The target is a peptidase from Eubacteriales.

Target sequence: MDKTLLIGFKGKNNASKMLVEHISSEHVLITNSYEGLKRDIDAISSGCYRVFLFGIDKKLASSVRIEKYAQKDGEKICSVLDLNKISENLKKAGIETHISEKPTAYFCNEAYWHLLRKYSGRAVLIHIPTIKHMNETLSNKMKLALTGGPED

Starting minibinder sequence: MTKEKKEELAKLIREQLKIIYAKEKATEKEYEKVQKKFGIKMPGGSGVSDKMDPNVIKLFEFLQVMMLEYIGMESVLEDALDNLKKELK

A model of the two together, with the target as the first chain:
């Protein structure tokens, strides 16, 4: 049984939505508002072992960025997932990957914060490129690295 | 489609991208103004809070959504432009 929950943001042209739809029919899309994303996260009843949240960053091209923590109201919550292992799995799939120790912001930070609280740190935010760069090749590599893929 | 028509399409797409980039920049300036005027700190700060006037939150959310929409539109048109460049080789 797959115990990984995949979360992307709603939006007509949002690569995070397109990626989670590509990876699995079982995924969650959250609202682009502070109250809405909290409501959507609170409503998740799935008994998952870990959560992957995806957000777009227009400055990324062929790489992804793993975010170590979220912060809100002066409080920092770090992911307890093995980020080095996640990074190595992405690199093995041919994806340039970097773990960031800098704070993130906006809706991505807010959602990450709530997920870290809800799942006792068992969540990670991965920033991905926009549609221009999140082509089928990169999306397939992401699927393989994060779910083990259908075969190898 | 002829080479000449593909080049004209690429020109039209570039014209639309110029407009979208300008709108994105203007929206970015506005949300920075709202952040400064109402003390919204990001990153490393509190961000929006339950104690803020809900209309300030609505405006700040609107500006962020507009930024996301412009980024999406840019990406679609930039991809189309890249495809045309490949076809024109």
């Amino acid at each position: 049984m797959d115990k990984t929950l995949l979360i992307g943001f709603k939006g007509k042209n949002n690569a995070s939505k397109m990626l989670v739809e590509h990876i699995s029919s079982e995924h969650v899309l959250i609202t682009n508002s502070y109250e809405g994303l909290k409501r959507d996260i609170d409503a998740i009843s799935s008994g998952c072992y870990r959560v992957f949240l995806f957000g777009i960053d227009k400055k990324l091209a062929s790489s992804v960025r793993i975010e170590k923590y979220a912060q809100k109201d002066g409080e920092k919550i770090c992911s307890v997932l093995d980020l080095n292992k996640i990074s190595e799995n992405l690199k093995k799939a041919g994806i340039e990957t970097h773990i960031s120790e800098k704070p993130t912001a906006y809706f991505c930070n807010e959602a990450y914060w709530h997920l870290l609280r809800k799942y006792s740190g068992r969540a990670v935010l991965i920033h991905i490129p926009t549609i221009k760069h999140m082509n089928e090749t990169l999306s397939n590599k992401m699927k393989l690295a994060l779910t083990g893929g259908p075969e190898d | 489609m002829t080479k000449e028509k593909k080049e004209e399409l690429a020109k039209l797409i570039r014209e639309q991208l110029k407009i979208i980039y300008a709108k994105e920049k203007a929206t970015e300036k506005e949300y920075e103004k709202v952040q400064k005027k109402f003390g919204i700190k990001m990153p490393g700060g509190s961000g929006v809070s339950d104690k803020m006037d809900p209309n300030v939150i609505k405006l700040f959310e609107f500006l962020q959504v507009m930024m996301l929409e412009y980024i999406g539109m840019e990406s679609v048109l930039e991809d189309a432009l890249d495809n045309l460049k490949k076809e024109l080789k």

All structures and outcomes here are computed predictions, and none has been tested in an experiment.

Design 1 makes the replacement I71Y in the binder's second helix, where I71 rests against target K58. Predicted binding is unchanged, and the starting sequence remains the current lead. The tyrosine lies against the same lysine, and binder E78 gains a salt bridge to target K132. The ring seems to offer the lysine little that isoleucine does not.

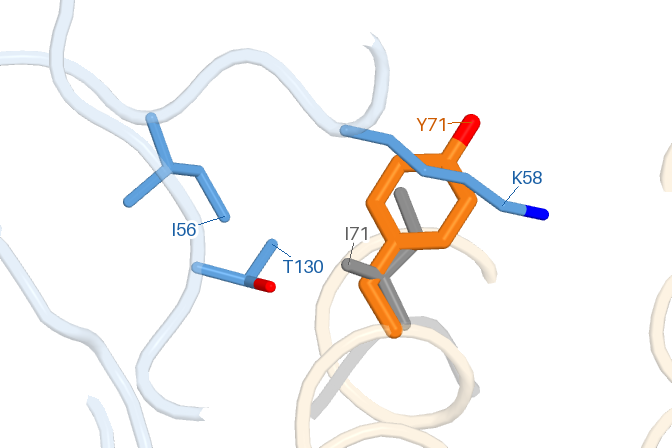
I71Y near target I56, K58 and T130, with the old side chain in gray, the new one in orange and target residues in blue. In every panel, a dashed line is a polar contact in that particular model; only those that persist from model to model count as bonds in the text.

Design 2 combines E24L+E61A+D82N. In the first helix, E24 forms a salt bridge with target K58. In the second, E61 contacts target S33 and Y34 and hydrogen bonds to the Y34 backbone, while D82 grazes target K132. Predicted binding is reduced. The model cannot place this binder reliably. Losing the polar contacts of E24 or E61 is a plausible cause, but the replacements cannot be judged separately.

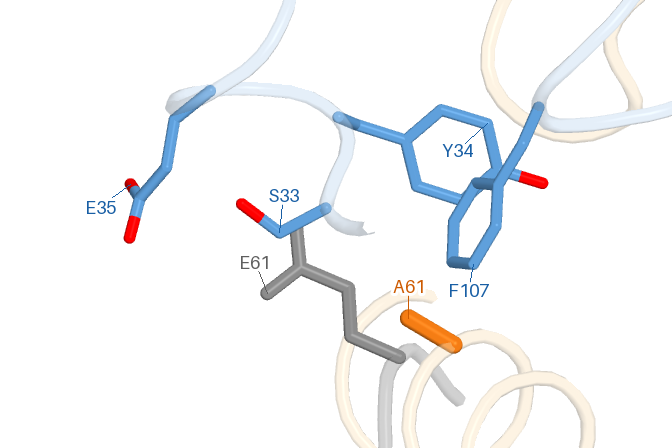
E61A beside target S33, Y34, E35 and F107.

Design 3 changes only the glutamate that bonds to the target Y34 backbone, with E61P. This is predicted to destabilize the complex severely, and no dependable binding mode emerges. Proline removes the carboxylate and lacks the amide hydrogen a helix needs, so it may damage both the contact and the fold.

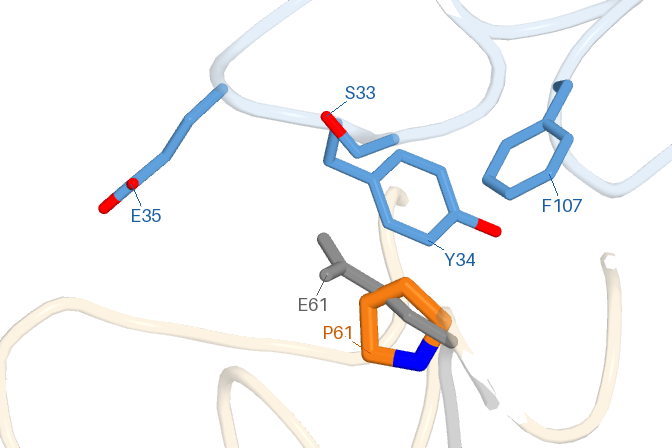
E61P with target S33, Y34, E35 and F107.

Design 4 tries E78R, reversing a charge in the second helix that lies against target K132. The replacement is predicted to be harmless, but gives no reason to change the current lead. Arginine keeps the lysine contact, and the binder's loop gains hydrogen bonds from G45 to target Y106 and from S46 to target Y34 and N109. A negative charge at 78 appears dispensable.

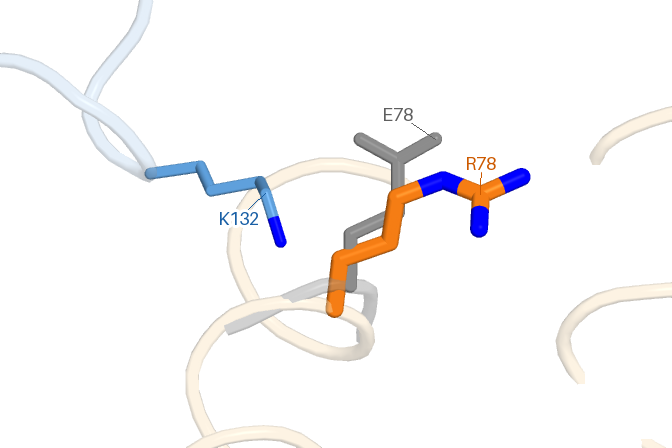
E78R next to target K132.

Design 5 carries L68F, at a second-helix leucine nestled against target N32, I56 and F107. Predicted binding stays about level, so leucine is kept. The phenylalanine still meets target I56 but exchanges the other partners for Y106, which looks like an even trade in packing.

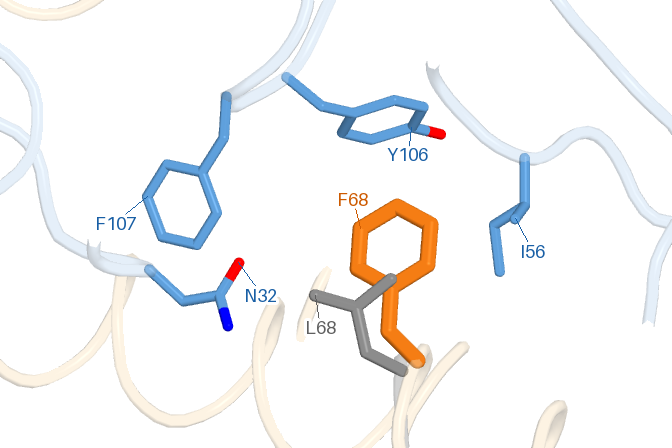
L68F among target N32, I56, Y106 and F107.

Design 6 introduces V48I in the binder's loop, where valine touches target Y34. Predicted binding is improved, and this becomes the current lead. Isoleucine keeps that contact, while binder S46 gains hydrogen bonds to target Y34, N109 and the E110 backbone; binder S75 loses its contact with target I131. The extra carbon may fit the tyrosine better and settle the neighboring loop.

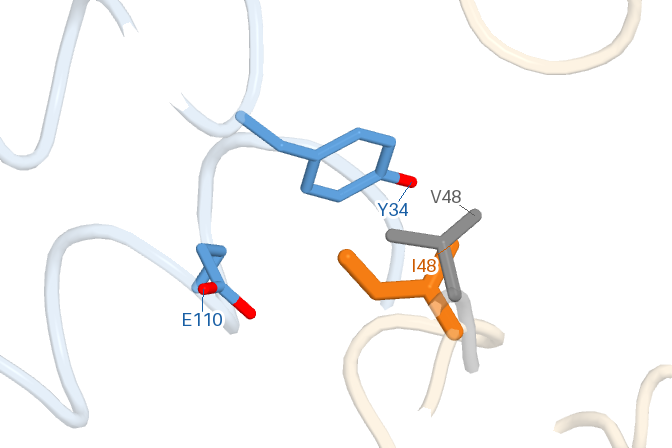
V48I with target Y34 and E110.

Design 7 puts a charge at the same position with I48K, replacing the isoleucine that leans on target Y34. By the model, this variant is less likely to bind, and I48 stays. Lysine finds no lasting partner, and binder S46 loses the hydrogen bonds it had just gained. Taken with valine and isoleucine, this suggests that the tyrosine prefers a branched, nonpolar neighbor here.

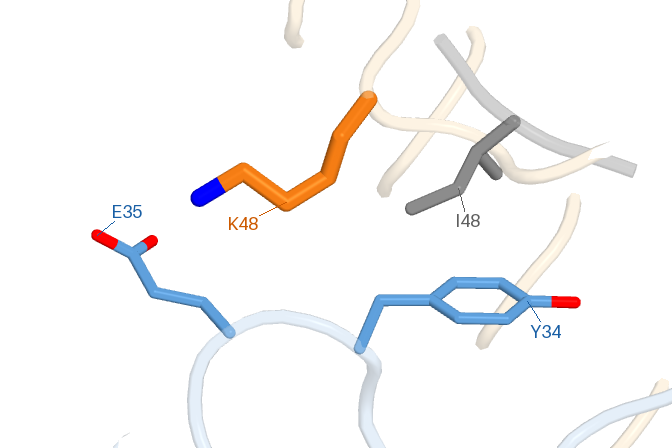
I48K near target Y34 and E35, with the old binder superimposed on the new pose.

Design 8 tests E24R, at the glutamate paired with target K58. Predicted binding is sharply reduced. The binder's placement becomes too uncertain to read new contacts from it. The likely reason is electrostatic, since an attraction to the lysine gives way to a positive charge facing another.

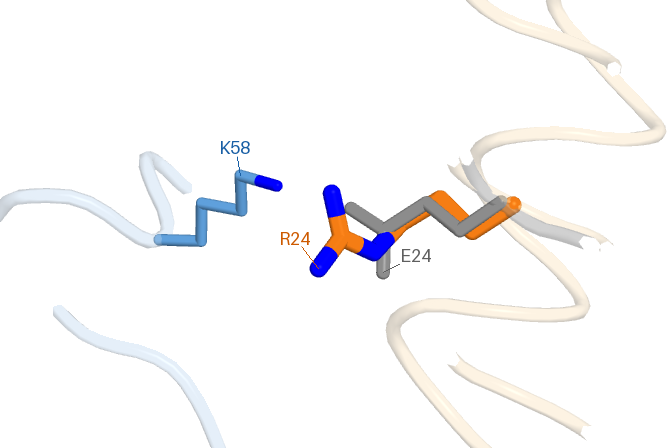
E24R and target K58, with the variant superimposed on the earlier design's pose.

Design 9 makes P43G, at a loop proline that only brushes target P103 and T104. The model finds binding about as likely as before, and the current lead stands. Glycine makes just a faint contact with target Q71. Neither the proline's ring nor its stiffness seems to matter much.

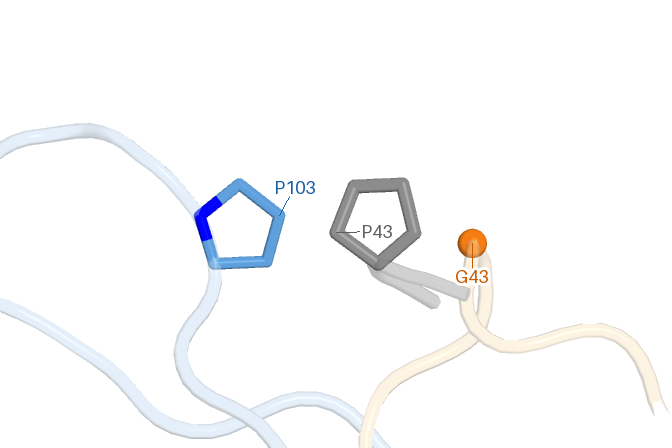
P43G beside target P103.

Design 10 carries D79I, late in the second helix, where the aspartate is in marginal contact with target K132. The replacement is predicted to stabilize the complex and joins V48I in the current lead. Isoleucine sits against target I131 and K132, and binder S75 regains its contact with I131, although binder D82 loses a salt bridge to K132. Covering the target's isoleucine and the hydrocarbon stem of its lysine probably outweighs that loss.

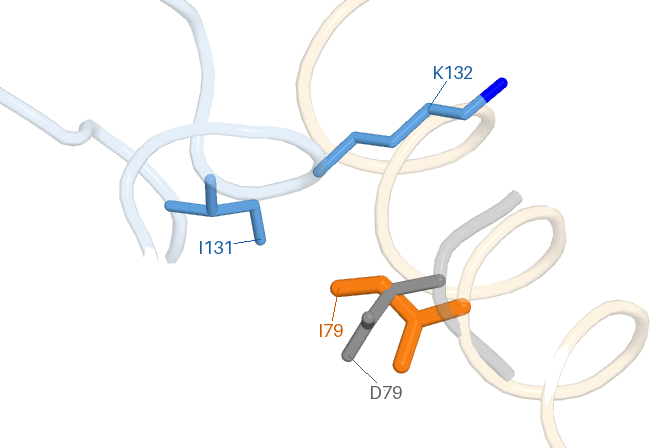
D79I with target I131 and K132.

Design 11 tries Q64E in the second helix. The glutamine lies against target Y106 and F107 and hydrogen bonds to target Y34 and the F107 backbone. Predicted binding is unchanged, so the current lead is retained. Glutamate, nearly identical in shape, reproduces these contacts, which suggests that the site tolerates the charge. In the loop, binder P43 gains a backbone hydrogen bond to target Q71 as binder S46 loses its bond to target Y34.

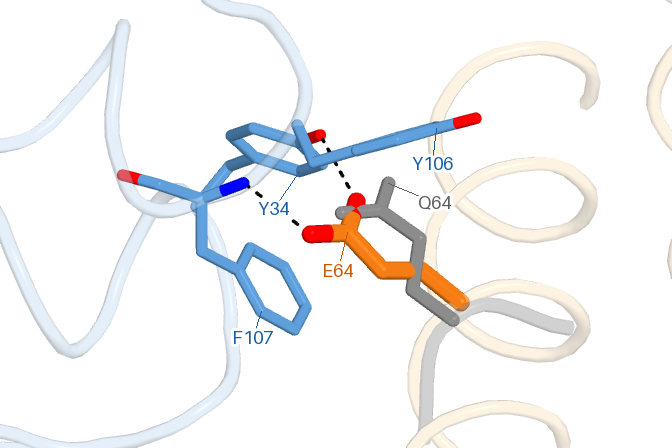
Q64E among target Y34, Y106 and F107.

Design 12 combines S46R+E61K+I71M. S46 hydrogen bonds to target Y34, N109 and E110; E61 bonds to the target Y34 backbone and touches S33, Y34 and F107; I71 meets target K58. The set is predicted to be very harmful, leaving no trustworthy arrangement of the complex. Lysine cannot accept a hydrogen bond as E61 does, and arginine may crowd the serine's site, though no single replacement can be blamed.

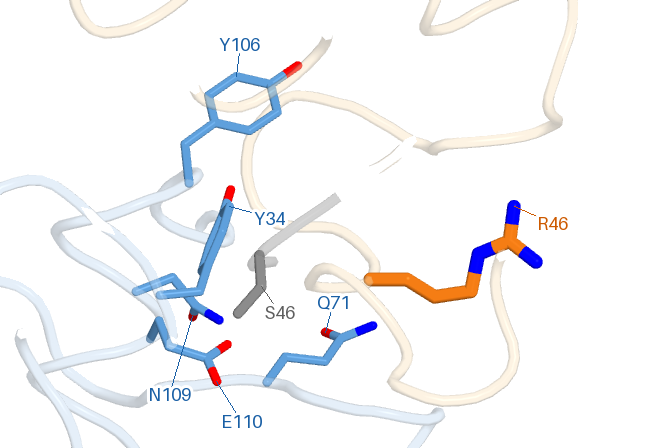
S46R near target Y34, Q71, Y106, N109 and E110, with the variant superimposed on the earlier design's pose.

Design 13 makes S49D, at a loop serine that just reaches target D73. The predicted effect is neutral, and serine stays. The aspartate is similarly peripheral to D73, perhaps leaving the like charges too far apart or too solvated to repel much.

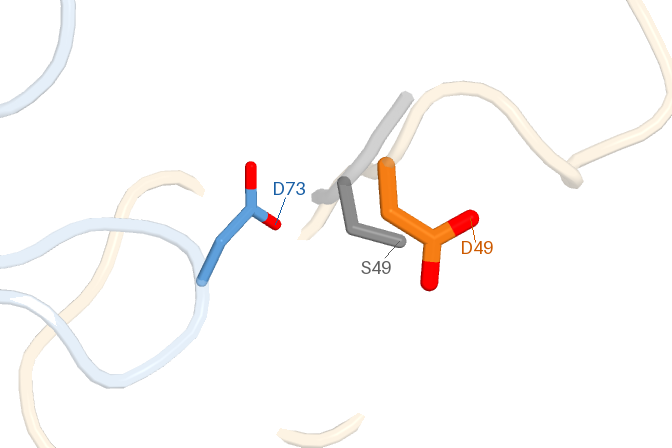
S49D next to target D73.

Design 14 adds a side chain to the loop with G47D, where glycine has no persistent target partner. Predicted binding holds steady, and the replacement is not carried forward. Aspartate skims target A105 and Y106. Binder S46 picks up a contact with target K72 and gives up its hydrogen bonds to Y34 and N109, so those bonds appear not to be essential.

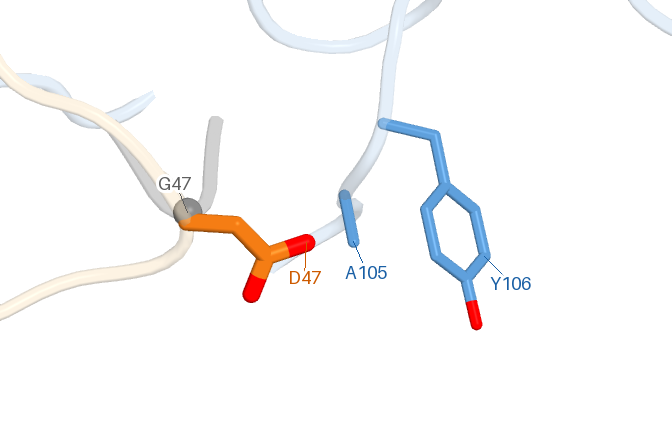
G47D beside target A105 and Y106.

Design 15 tests E61L, at the glutamate that fits against target S33, Y34 and F107 and bonds to the Y34 backbone. By the model, the variant is far less likely to bind. Leucine touches only target Y34 and cannot make the backbone bond. Binder Q64 also loses its hydrogen bond to Y34, and binder S46 its bonds to Y34 and N109. Because leucine suits helices well, the result points to the carboxylate itself as an anchor, consistent with every other design that replaces E61.

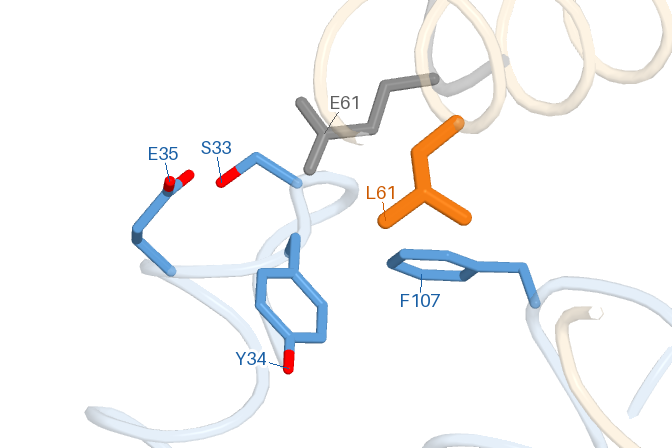
E61L with target S33, Y34, E35 and F107.

Design 16 combines Y31L+Q64E+A80E. Y31, in the first helix, touches target Y106; Q64 contacts target Y34, Y106 and F107; A80, in the second helix, has no regular partner on the target. Together they are predicted to be helpful, and all three enter the current lead. E64 preserves the glutamine's contacts, while neither L31 nor E80 engages the target consistently. The binder's I48 backbone gains a hydrogen bond to target K72, and S46 loses those to target Y34 and N109. Q64E alone was neutral, so the benefit presumably involves another replacement or the combination. The contacts do not clearly explain it.

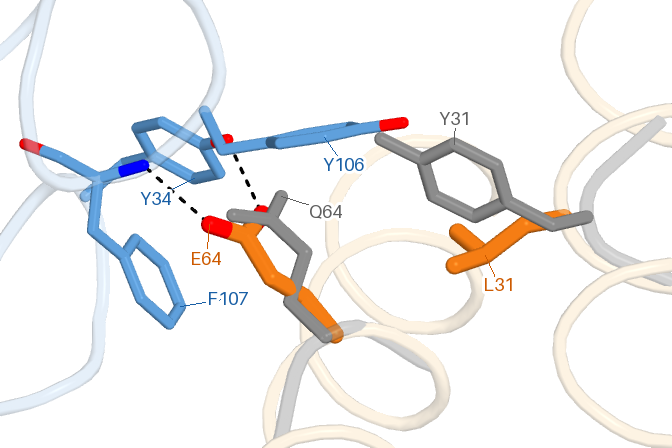
Q64E and Y31L with target Y34, Y106 and F107.

Design 17 makes G72A, at a second-helix glycine in slight contact with target N13. Predicted binding is unchanged, and glycine is kept. Alanine only grazes target K12 and N13, so its methyl group probably buries little surface. A new backbone hydrogen bond between binder S46 and target D73 brings no evident benefit.

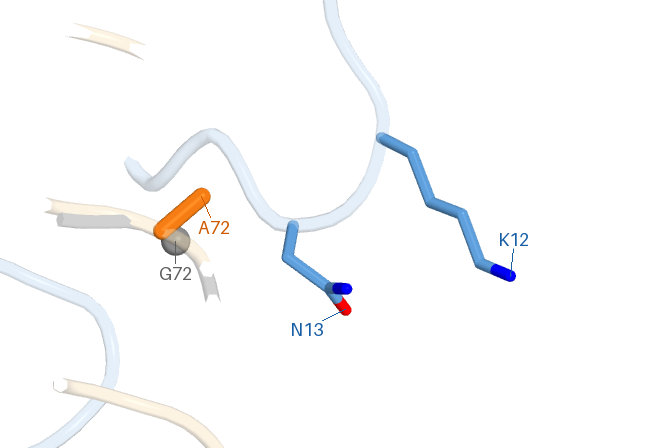
G72A near target K12 and N13.

Design 18 tries E64L, at the glutamate that lies against target Y106 and F107 and hydrogen bonds to Y34 and the F107 backbone. The replacement is predicted to be harmless, without displacing the current lead. Leucine gives up those bonds but nestles against target Y34, Y106 and F107, and binder I48 loses its backbone bond to target K72. Nonpolar contact with the aromatic rings may compensate, an exchange that position 61 does not seem to allow.

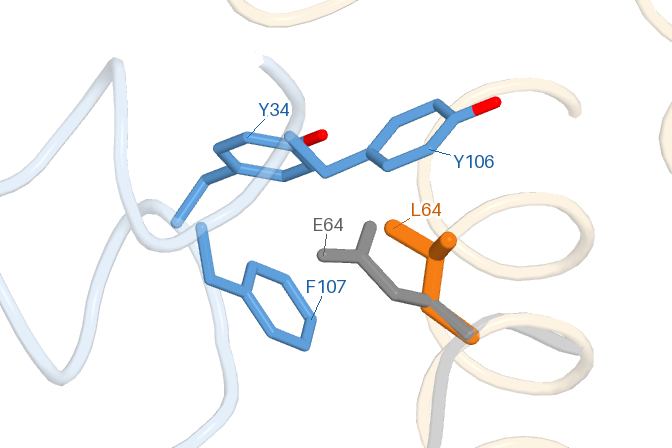
E64L among target Y34, Y106 and F107.

The best overall is design 16, which carries Y31L+V48I+Q64E+D79I+A80E relative to the start. Its predicted binding is greatly improved over the starting binder, and the model is confident in its interface.

Final sequence: MTKEKKEELAKLIREQLKIIYAKEKATEKELEKVQKKFGIKMPGGSGISDKMDPNVIKLFEFLEVMMLEYIGMESVLEIELDNLKKELK

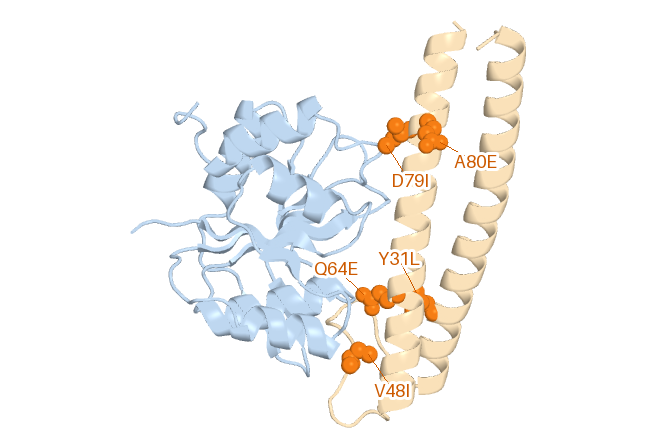
The whole final complex, with the target in pale blue, the binder in pale orange and the side chains that differ from the start as orange spheres.

The predictions favor a binder anchored by glutamates at 61 and 24, the first bonded to the target Y34 backbone and the second paired with target K58, which binder E74 also engages. They favor covering the target's aromatic patch of Y34, Y106 and F107 with nonpolar side chains, here M42, I48, I57, F60, V65 and L68. The clearest individual gains come from isoleucine at 48, against target Y34, and at 79, against target I131 and K132. Position 64 accepts glutamine, glutamate or leucine, apparently working through either hydrogen bonds or packing.

The single replacements tried at binder positions 43, 47, 49, 68, 71, 72 and 78 make little predicted difference. The changes to avoid, by the model, are removing the carboxylate at 61, placing a positive charge at 24 opposite target K58, and exchanging the nonpolar side chain at 48 for lysine.